The surface this binder covers is a mostly helical face of a STAS domain-containing protein from Gammaproteobacteria, where hydrophobic side chains lie beside short loops. The binder is a nanobody of 119 residues, numbered sequentially rather than by an antibody scheme. Every structure and every effect on binding here is a computed prediction, and none is a measurement.

Target sequence: MSISSDLNNNALVIHIEEEFNFHCQAEFRQAYEEKIQSDTSGITIDFLRTRYIDSASLGMMLILREYVGKHCQAQENRIELVNCTRDVIEILRVTNFEKLFLLK

Starting nanobody: QVQLVESGGGLVQAGGSLRLSCAASGYTDSIMLIGWYRQAPGKERELVAGIDTLFGQIYYADSVKGRFTISRDNAKNTVYLQMNSLKPEDTAVYYCAALPYPGLSGLYWGQGTQVTVSS

In silico complex, binder last:
Amino acid sequence: MSISSDLNNNALVIHIEEEFNFHCQAEFRQAYEEKIQSDTSGITIDFLRTRYIDSASLGMMLILREYVGKHCQAQENRIELVNCTRDVIEILRVTNFEKLFLLK
Amino acid sequence: QVQLVESGGGLVQAGGSLRLSCAASGYTDSIMLIGWYRQAPGKERELVAGIDTLFGQIYYADSVKGRFTISRDNAKNTVYLQMNSLKPEDTAVYYCAALPYPGLSGLYWGQGTQVTVSS
Repeated sequence: MSISSDLNNNALVIHIEEEFNFHCQAEFRQAYEEKIQSDTSGITIDFLRTRYIDSASLGMMLILREYVGKHCQAQENRIELVNCTRDVIEILRVTNFEKLFLLK
Repeated sequence: QVQLVESGGGLVQAGGSLRLSCAASGYTDSIMLIGWYRQAPGKERELVAGIDTLFGQIYYADSVKGRFTISRDNAKNTVYLQMNSLKPEDTAVYYCAALPYPGLSGLYWGQGTQVTVSS
């Protein structure tokens, strides 16, 4: 499976795989860079399938945050993270990523 | 805050070597990812090599595996990228980057150092 994304009603949803890690760089970048438009107003990362993340993937999320701030109407501090497992939430909490993203 | 200063770039023939250095200052004991991104003209930044202290991993992009070695000197707060068997495809601006722990207001970036590999 690969990272996919859907843009509907100016809202982008990125669907992550079981492992969100260093090897996902190109797929993750492509998922948002191909779809984000200047009037894109919402960004969501869907972790429904995701069981594992690493520090490189946290870095990729921060690069997405920078991209959003430069390229569209969505606010970089309101990117939503949805369907996270307990283990993923724990990593986001101990790294203070809950202060940079909206955990839903 | 973390401040990053790169050095060691330059012009080199294909097959040659360069060693990049990144001197880090500030709260370097609190970094969970430090490493090297590169950006070739007209291309996206890519993480080429990185040290993940939170999960205890070292990363290399497939295009550089076996040729590049990342290392860290904690006493000097310096990260190195030893680049061997250089190819024209390695031509890029190389940026040191750091992700602090706990996470804060984003990645910290150095100014970049140009690496040019002639055929």

The nanobody meets this face with its three binding loops, CDR1 to CDR3, and part of its framework. Each trial is compared with the baseline, the best design so far. Residues belong to the binder unless marked as the target's.

Does Y59F + G103D + L104I weaken binding? Yes, it is predicted to, severely. In CDR2, Tyr59 rests on target Phe22 and Ala56 and hydrogen-bonds to target Asp54. Phenylalanine keeps the packing but lacks the hydroxyl for that bond. In CDR3, Asp103 loses glycine's backbone hydrogen bond to target Thr95. Ile104 gains packing on target Leu62, Thr95, Phe97 and Leu100, apparently too little to compensate.

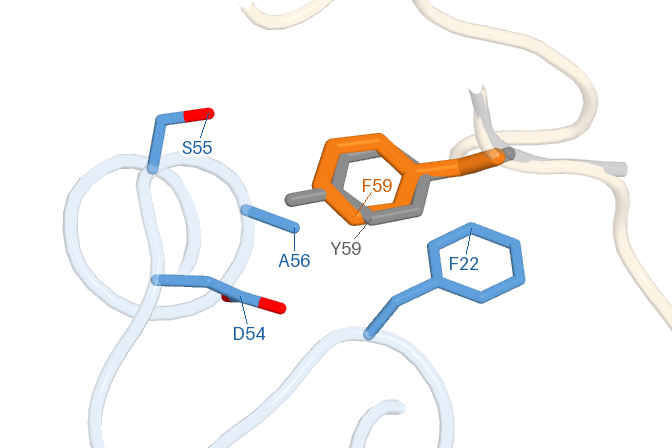
Y59F beside target Phe22, Asp54 and Ala56, with the old side chain gray, the new one orange and the target's residues blue. Only one of the repeated predictions is pictured each time, with dashes for its possible hydrogen bonds; the text counts only contacts that most of the models share.

After L33P + G103D + S105R, how well does the nanobody bind? Probably far less well, and no reliable complex emerges. Leu33 in CDR1 had touched target Ser55, while Ser105 in CDR3 had no lasting partner. Proline could distort CDR1, or the new charges could unsettle CDR3.

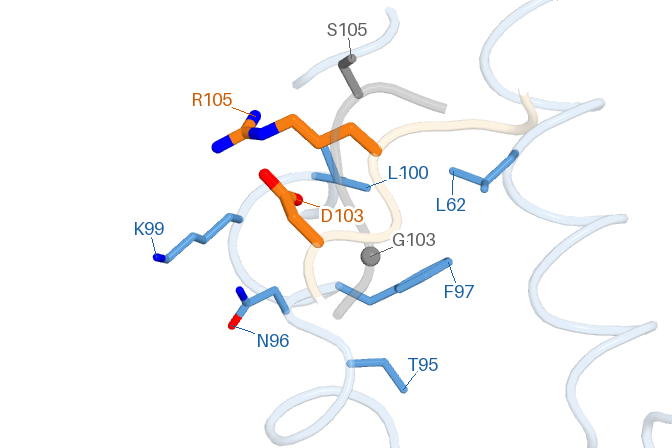
S105R and G103D, overlaid on the earlier pose, near target Thr95, Asn96 and Lys99.

Which binds more strongly, D52T + F55Q + Y59L or the baseline? The baseline, by a wide predicted margin; the variant cannot be placed with confidence. All three positions lie in CDR2. Asp52 had hydrogen-bonded to both the side chain and backbone of target Ser55, and Phe55 had covered target Asp54, Ser55 and Ile91. Changing that network and two rings together plausibly undoes the loop's hold.

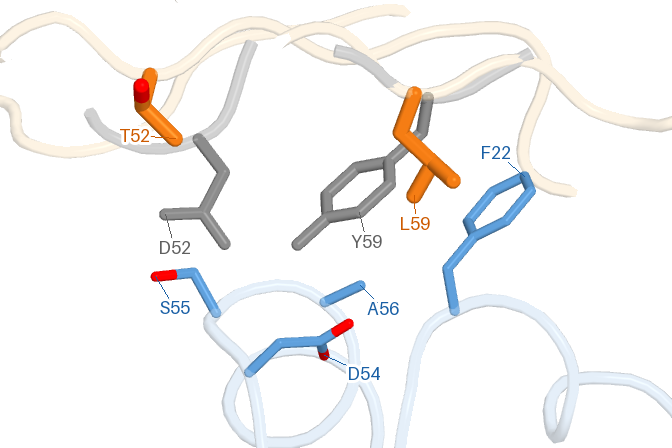
Y59L and D52T, overlaid on the earlier pose, near target Phe22, Asp54 and Ser55.

Does D52A + Y59R + L99R sacrifice binding strength? Yes, a great deal in the prediction, which leaves the pose uncertain. Alanine cannot make Asp52's side-chain hydrogen bonds. Arginine replaces both the Tyr59 ring and Leu99 of CDR3, which had nestled against target Leu58, Leu62 and Phe97, a poor setting for a charge.

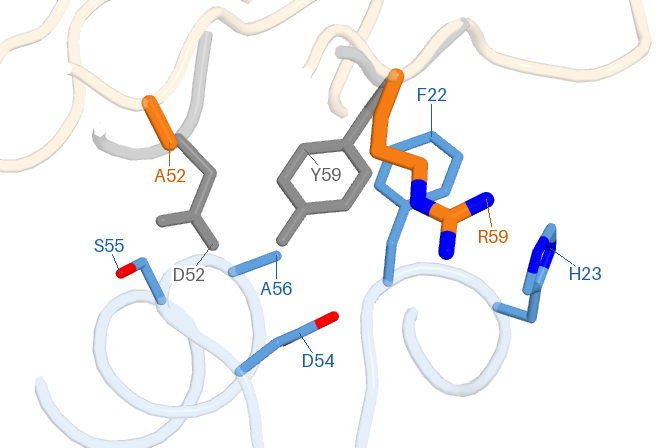
Y59R and D52A, overlaid on the earlier pose, near target Phe22, Asp54 and Ser55.

Does D52N + G106S + L107F improve recognition of the target? No, predicted recognition is much worse, with no dependable pose. Asparagine removes the like-charge pairing of Asp52 with target Asp54, but may bond less well to target Ser55. In CDR3, Gly106 had only grazed target Leu62, whereas Leu107 had fitted against target Gly59, Leu62 and Ile63, where a ring may be too bulky.

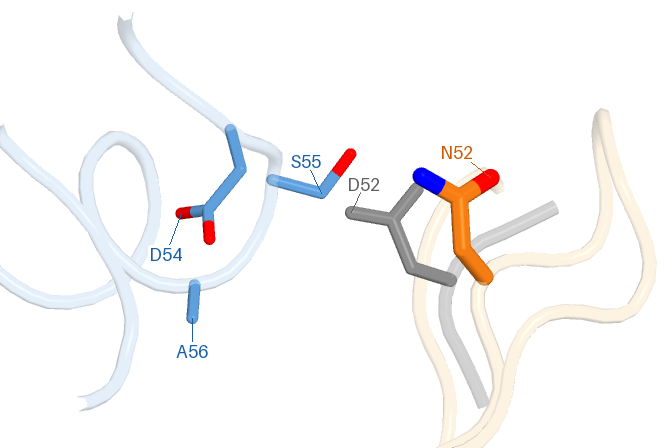
D52N, overlaid on the earlier pose, beside target Asp54, Ser55 and Ala56.

Does M32L + F55S + L99I weaken binding? Yes, the modelled loss is large. In CDR1, Met32 had reached target Leu58 and Thr95, while leucine meets only target Ser55. Ser55 of the binder loses the ring's contacts, and Ile99 no longer reaches target Phe97. Asp52 also gives up its bond to the target backbone, so the damage seems widespread.

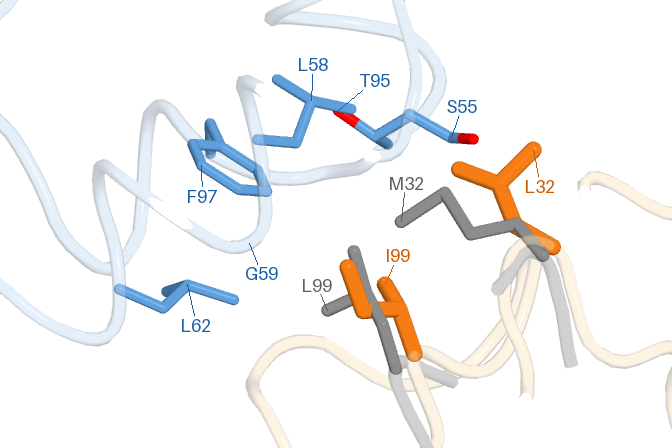
L99I and M32L among target Leu58, Leu62, Thr95 and Phe97.

How well does the nanobody bind with L33N + Y59F + L107S? Probably much less well, and its placement is unresolved. Two contacting leucines become smaller polar residues, and position 59 again loses its hydroxyl. Any of these could contribute.

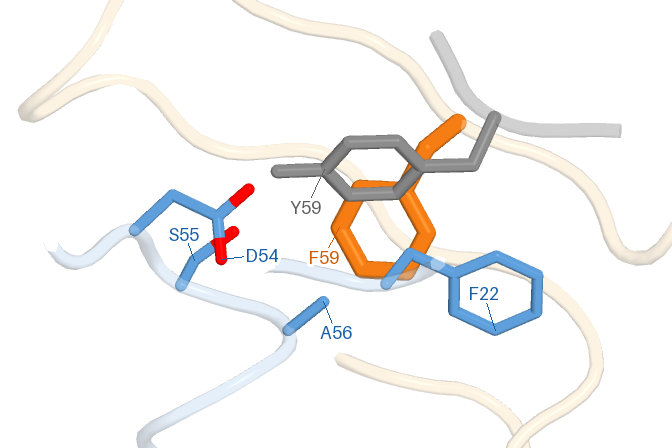
Y59F near target Phe22, Asp54 and Ala56.

How does F55V + L104V + S105P rank against the baseline? The variant is predicted to bind more strongly. Pro105 packs against target Asn96 and Leu100, where serine made no lasting contact, and may stiffen CDR3. Val55 keeps only the contact with target Asp54, and Val104 loses a faint one with target Leu100. Met32 and Pro102 gain backbone hydrogen bonds, though Gly103 loses its bond to target Thr95. Proline is a plausible contributor, but is not tested alone. All three substitutions enter the baseline.

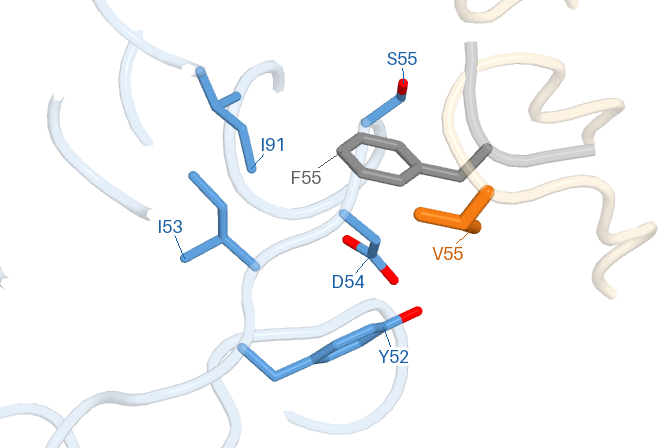
F55V beside target Asp54, Ser55 and Ile91.

Is binding strength sacrificed by M32D + Y59R + Y101R? Yes, heavily, according to the prediction, and no convincing complex forms. Met32, Tyr59 and Tyr101, which lies in CDR3 against target Val94 and Thr95, all supplied uncharged packing. Charged replacements are probably costly to shield from water.

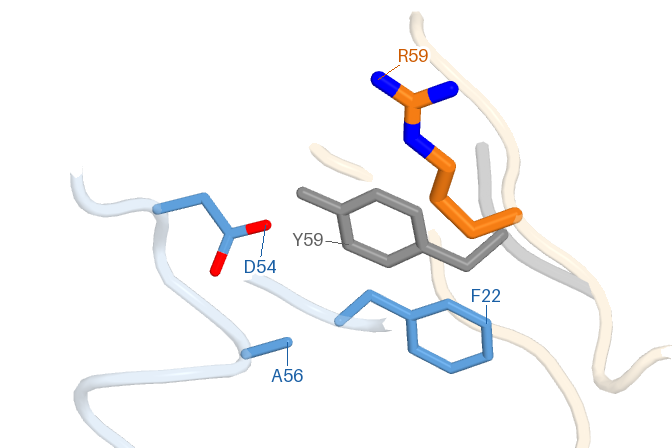
Y59R, overlaid on the earlier pose, near target Phe22, Asp54 and Ala56.

Does L33V + Y59Q + Y101F give better recognition? No, computed recognition falls sharply and the pose is in doubt. Valine shortens the side chain facing target Ser55, and Phe101 drops a hydroxyl. Glutamine can still hydrogen-bond, but has no ring to lay on target Phe22.

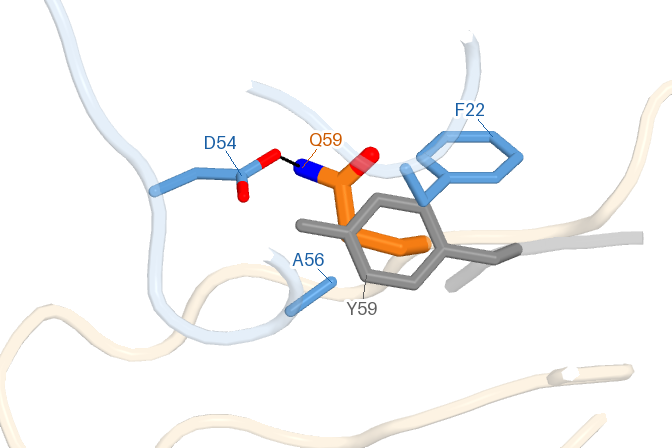
Y59Q near target Phe22, Asp54 and Ala56.

Does L99F + Y101K + G103D weaken binding? Yes, it is expected to, greatly. Phe99 extends its position's contacts from target Leu58 to Leu62 and Phe97. However, Lys101 abandons target Val94 and Thr95, and Asp103 loses the backbone hydrogen bond that glycine makes to target Asn96 in this baseline. Those losses may outweigh the added packing.

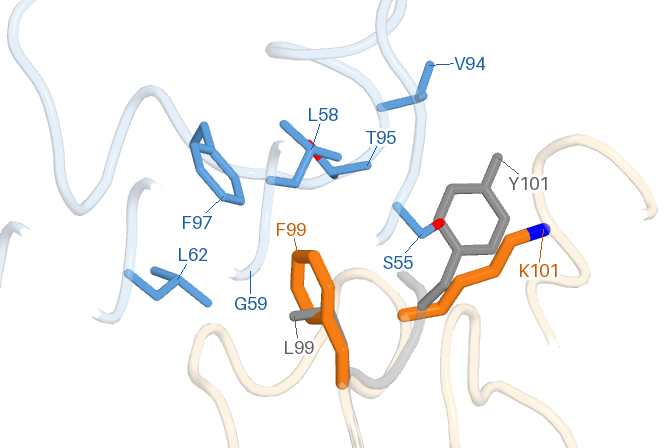
L99F and Y101K among target Leu58, Leu62, Val94, Thr95 and Phe97.

After M32I + Q57K + Y101V, how well does the nanobody bind? Probably better than before. Ile32 keeps a backbone hydrogen bond to target Ser55 and packs there instead of on target Leu58 and Thr95. Val101 holds target Thr95 but releases Val94, and position 57 in CDR2 has no lasting partner either way. Leu99 regains target Leu62 and Val104 reaches target Leu100, so the smaller valine may let CDR3 settle. All three substitutions are carried forward.

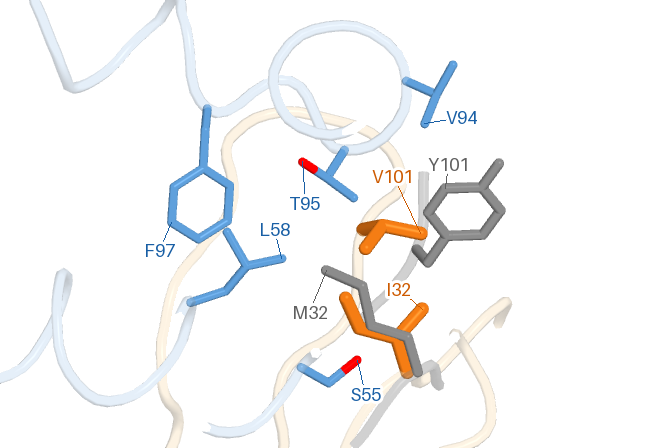
M32I and Y101V near target Ser55, Leu58, Val94 and Thr95.

Which is stronger, I32L + P100N + G106S or the baseline? Neither; they look equivalent in the prediction. Leu32 retains the backbone bond to target Ser55 while shifting its packing to target Thr95. Position 100 in CDR3 stays clear of the target, and Ser106 skims target Leu62 as glycine did. With little changed at these positions, the baseline stands.

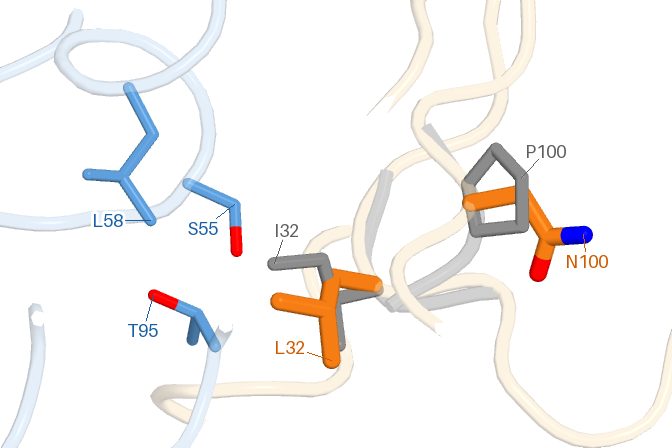
I32L and P100N near target Ser55, Leu58 and Thr95.

Does I32L + L54F + V55N sacrifice binding strength? Yes, the predicted drop is steep. In CDR2, Phe54 loses leucine's contact with target Ser55, and Asn55 only brushes target Asp54, which valine had covered. Leu32 now lacks its backbone bond. Since I32L was tolerated in the previous trial, the CDR2 pair is the likelier cause.

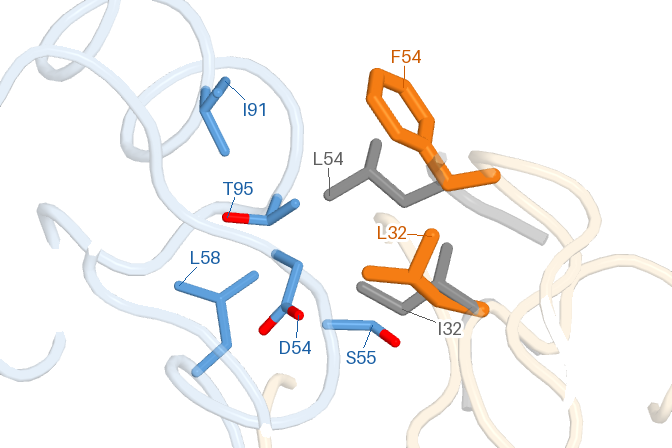
I32L and L54F near target Asp54, Ser55 and Thr95.

Does Y59W + V104I + G106I improve recognition? No, modelled recognition is far worse. Trp59 keeps target Phe22 and the hydrogen bond to target Asp54, but loses target Ala56. Ile104 and Ile106 make the same contacts as their predecessors. These small differences do not explain so large a decline.

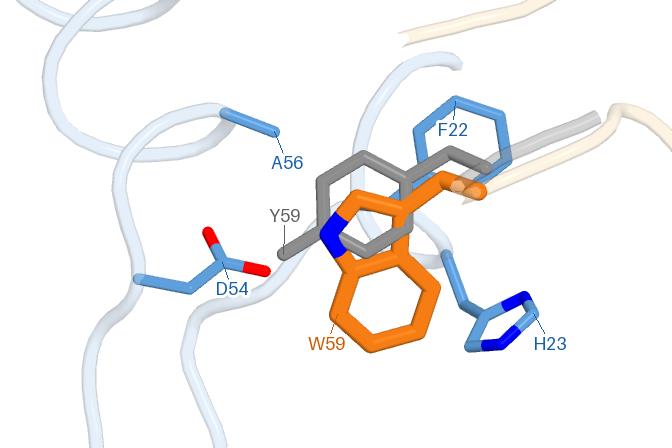
Y59W beside target Phe22, Asp54 and Ala56.

Is binding weakened by L33T + L54I + L107V? Yes, drastically in the prediction, with no trustworthy pose. Leu33 and Leu54 had touched target Ser55, and Leu107 target Leu62 and Ile63. Each replacement branches close to the backbone, which may cost reach or alter the loops' shape.

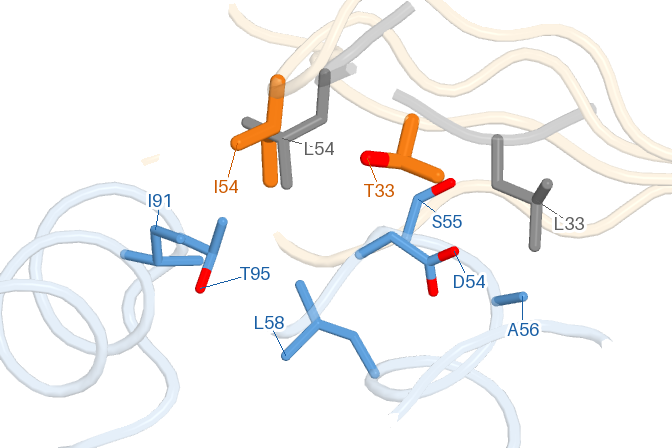
L54I and L33T near target Asp54, Ser55 and Leu58.

After D52Y + G103S + L107T, how well does the nanobody bind? Probably far less well, and it finds no clear position. Tyrosine seems too large to reproduce Asp52's bonds to target Ser55. Serine may shift the backbone that bonded to target Asn96, and Thr107 offers a hydroxyl to a hydrophobic patch.

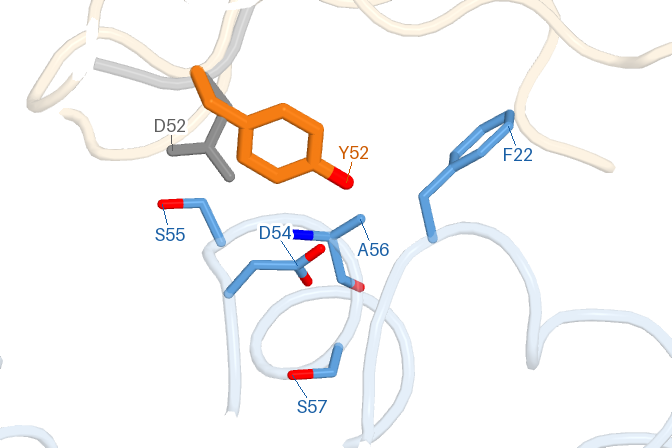
D52Y, overlaid on the earlier pose, beside target Asp54, Ser55 and Ala56.

How does I32F + D52S + P105D compare with the baseline? The baseline is predicted to bind much more strongly, and the variant's pose is unreliable. Phe32 adds bulk by target Ser55, while Ser52 lacks the carboxylate that bonded there. Asp105 puts a charge where proline lay against target Asn96, Phe97 and Leu100.

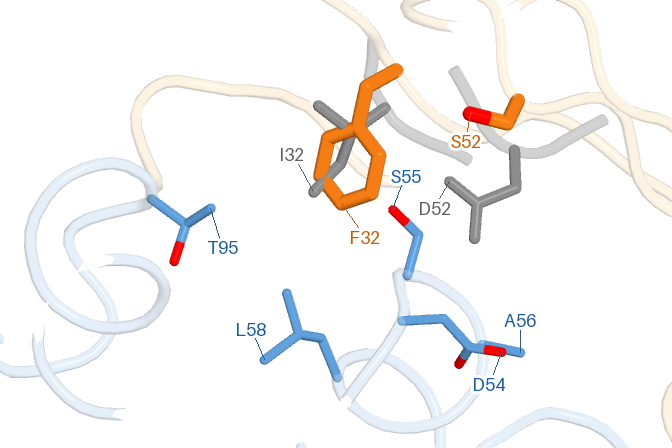
I32F and D52S, overlaid on the earlier pose, near target Asp54, Ser55 and Leu58.

Does P100D + P102H + G103P sacrifice binding strength? No, predicted strength improves. Asp100 stays off the target, and His102 grazes target Asn96 as proline did. Pro103 exchanges glycine's backbone bond to target Asn96 for one to target Lys99. Pro105 gains target Leu62, although Leu99, Leu107 and framework Trp109 each lose a contact. Moving a proline may favor a useful CDR3 shape, but the contacts alone do not account for the gain. All three substitutions are kept.

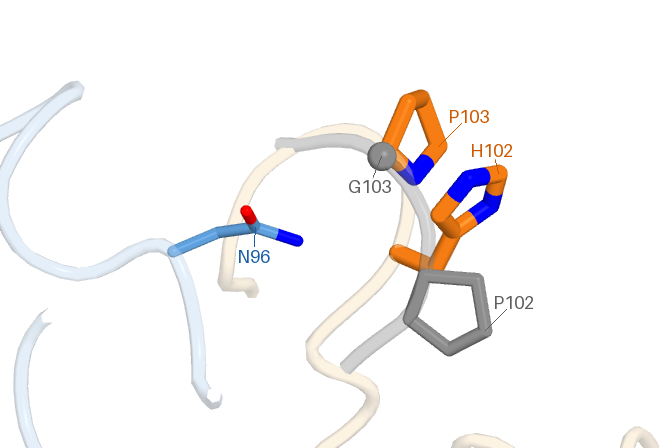
G103P and P102H near target Asn96.

This design is the best overall, with a confidently modelled interface and far better predicted binding than the start. It carries M32I + F55V + Q57K + P100D + Y101V + P102H + G103P + L104V + S105P.

Final nanobody: QVQLVESGGGLVQAGGSLRLSCAASGYTDSIILIGWYRQAPGKERELVAGIDTLVGKIYYADSVKGRFTISRDNAKNTVYLQMNSLKPEDTAVYYCAALDVHPVPGLYWGQGTQVTVSS

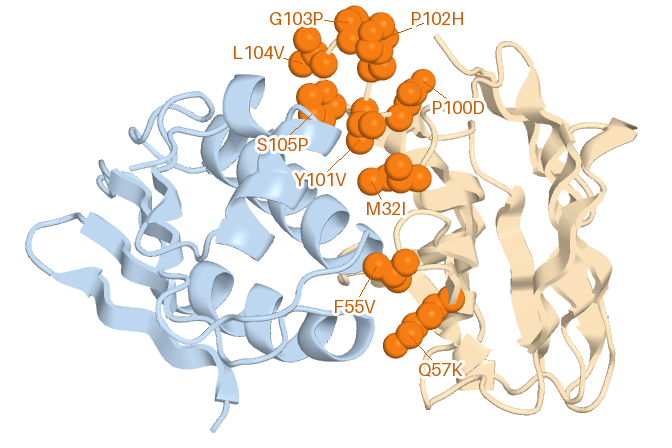
The whole final complex, with the target pale blue, the binder pale orange and side chains that differ from the start as orange spheres.

The predictions favor a binder that holds two neighboring regions, though every trial combines substitutions, so each preference is an inference. Around target Phe22 and Asp54 to Ala56, they favor Asp52 for its hydrogen bonds, Tyr59 for its ring and hydroxyl, and aliphatic side chains at 32, 33, 54 and 55. Framework Leu47 adds packing on target Phe22, and Glu44 a salt bridge to target Arg29.

Across target Leu58, Leu62, Ile63 and Thr95 to Leu100, they favor leucines at 99 and 107, compact valines at 101 and 104, and prolines at 103 and 105. Charge appears tolerable at 57 and 100, which stay off the target. The changes to avoid are replacing Leu33, Asp52, Tyr59, Leu99 or Leu107, making position 55 polar, and placing charges at 32, 101, 103 or 105, since every variant that does so is predicted to bind far more weakly.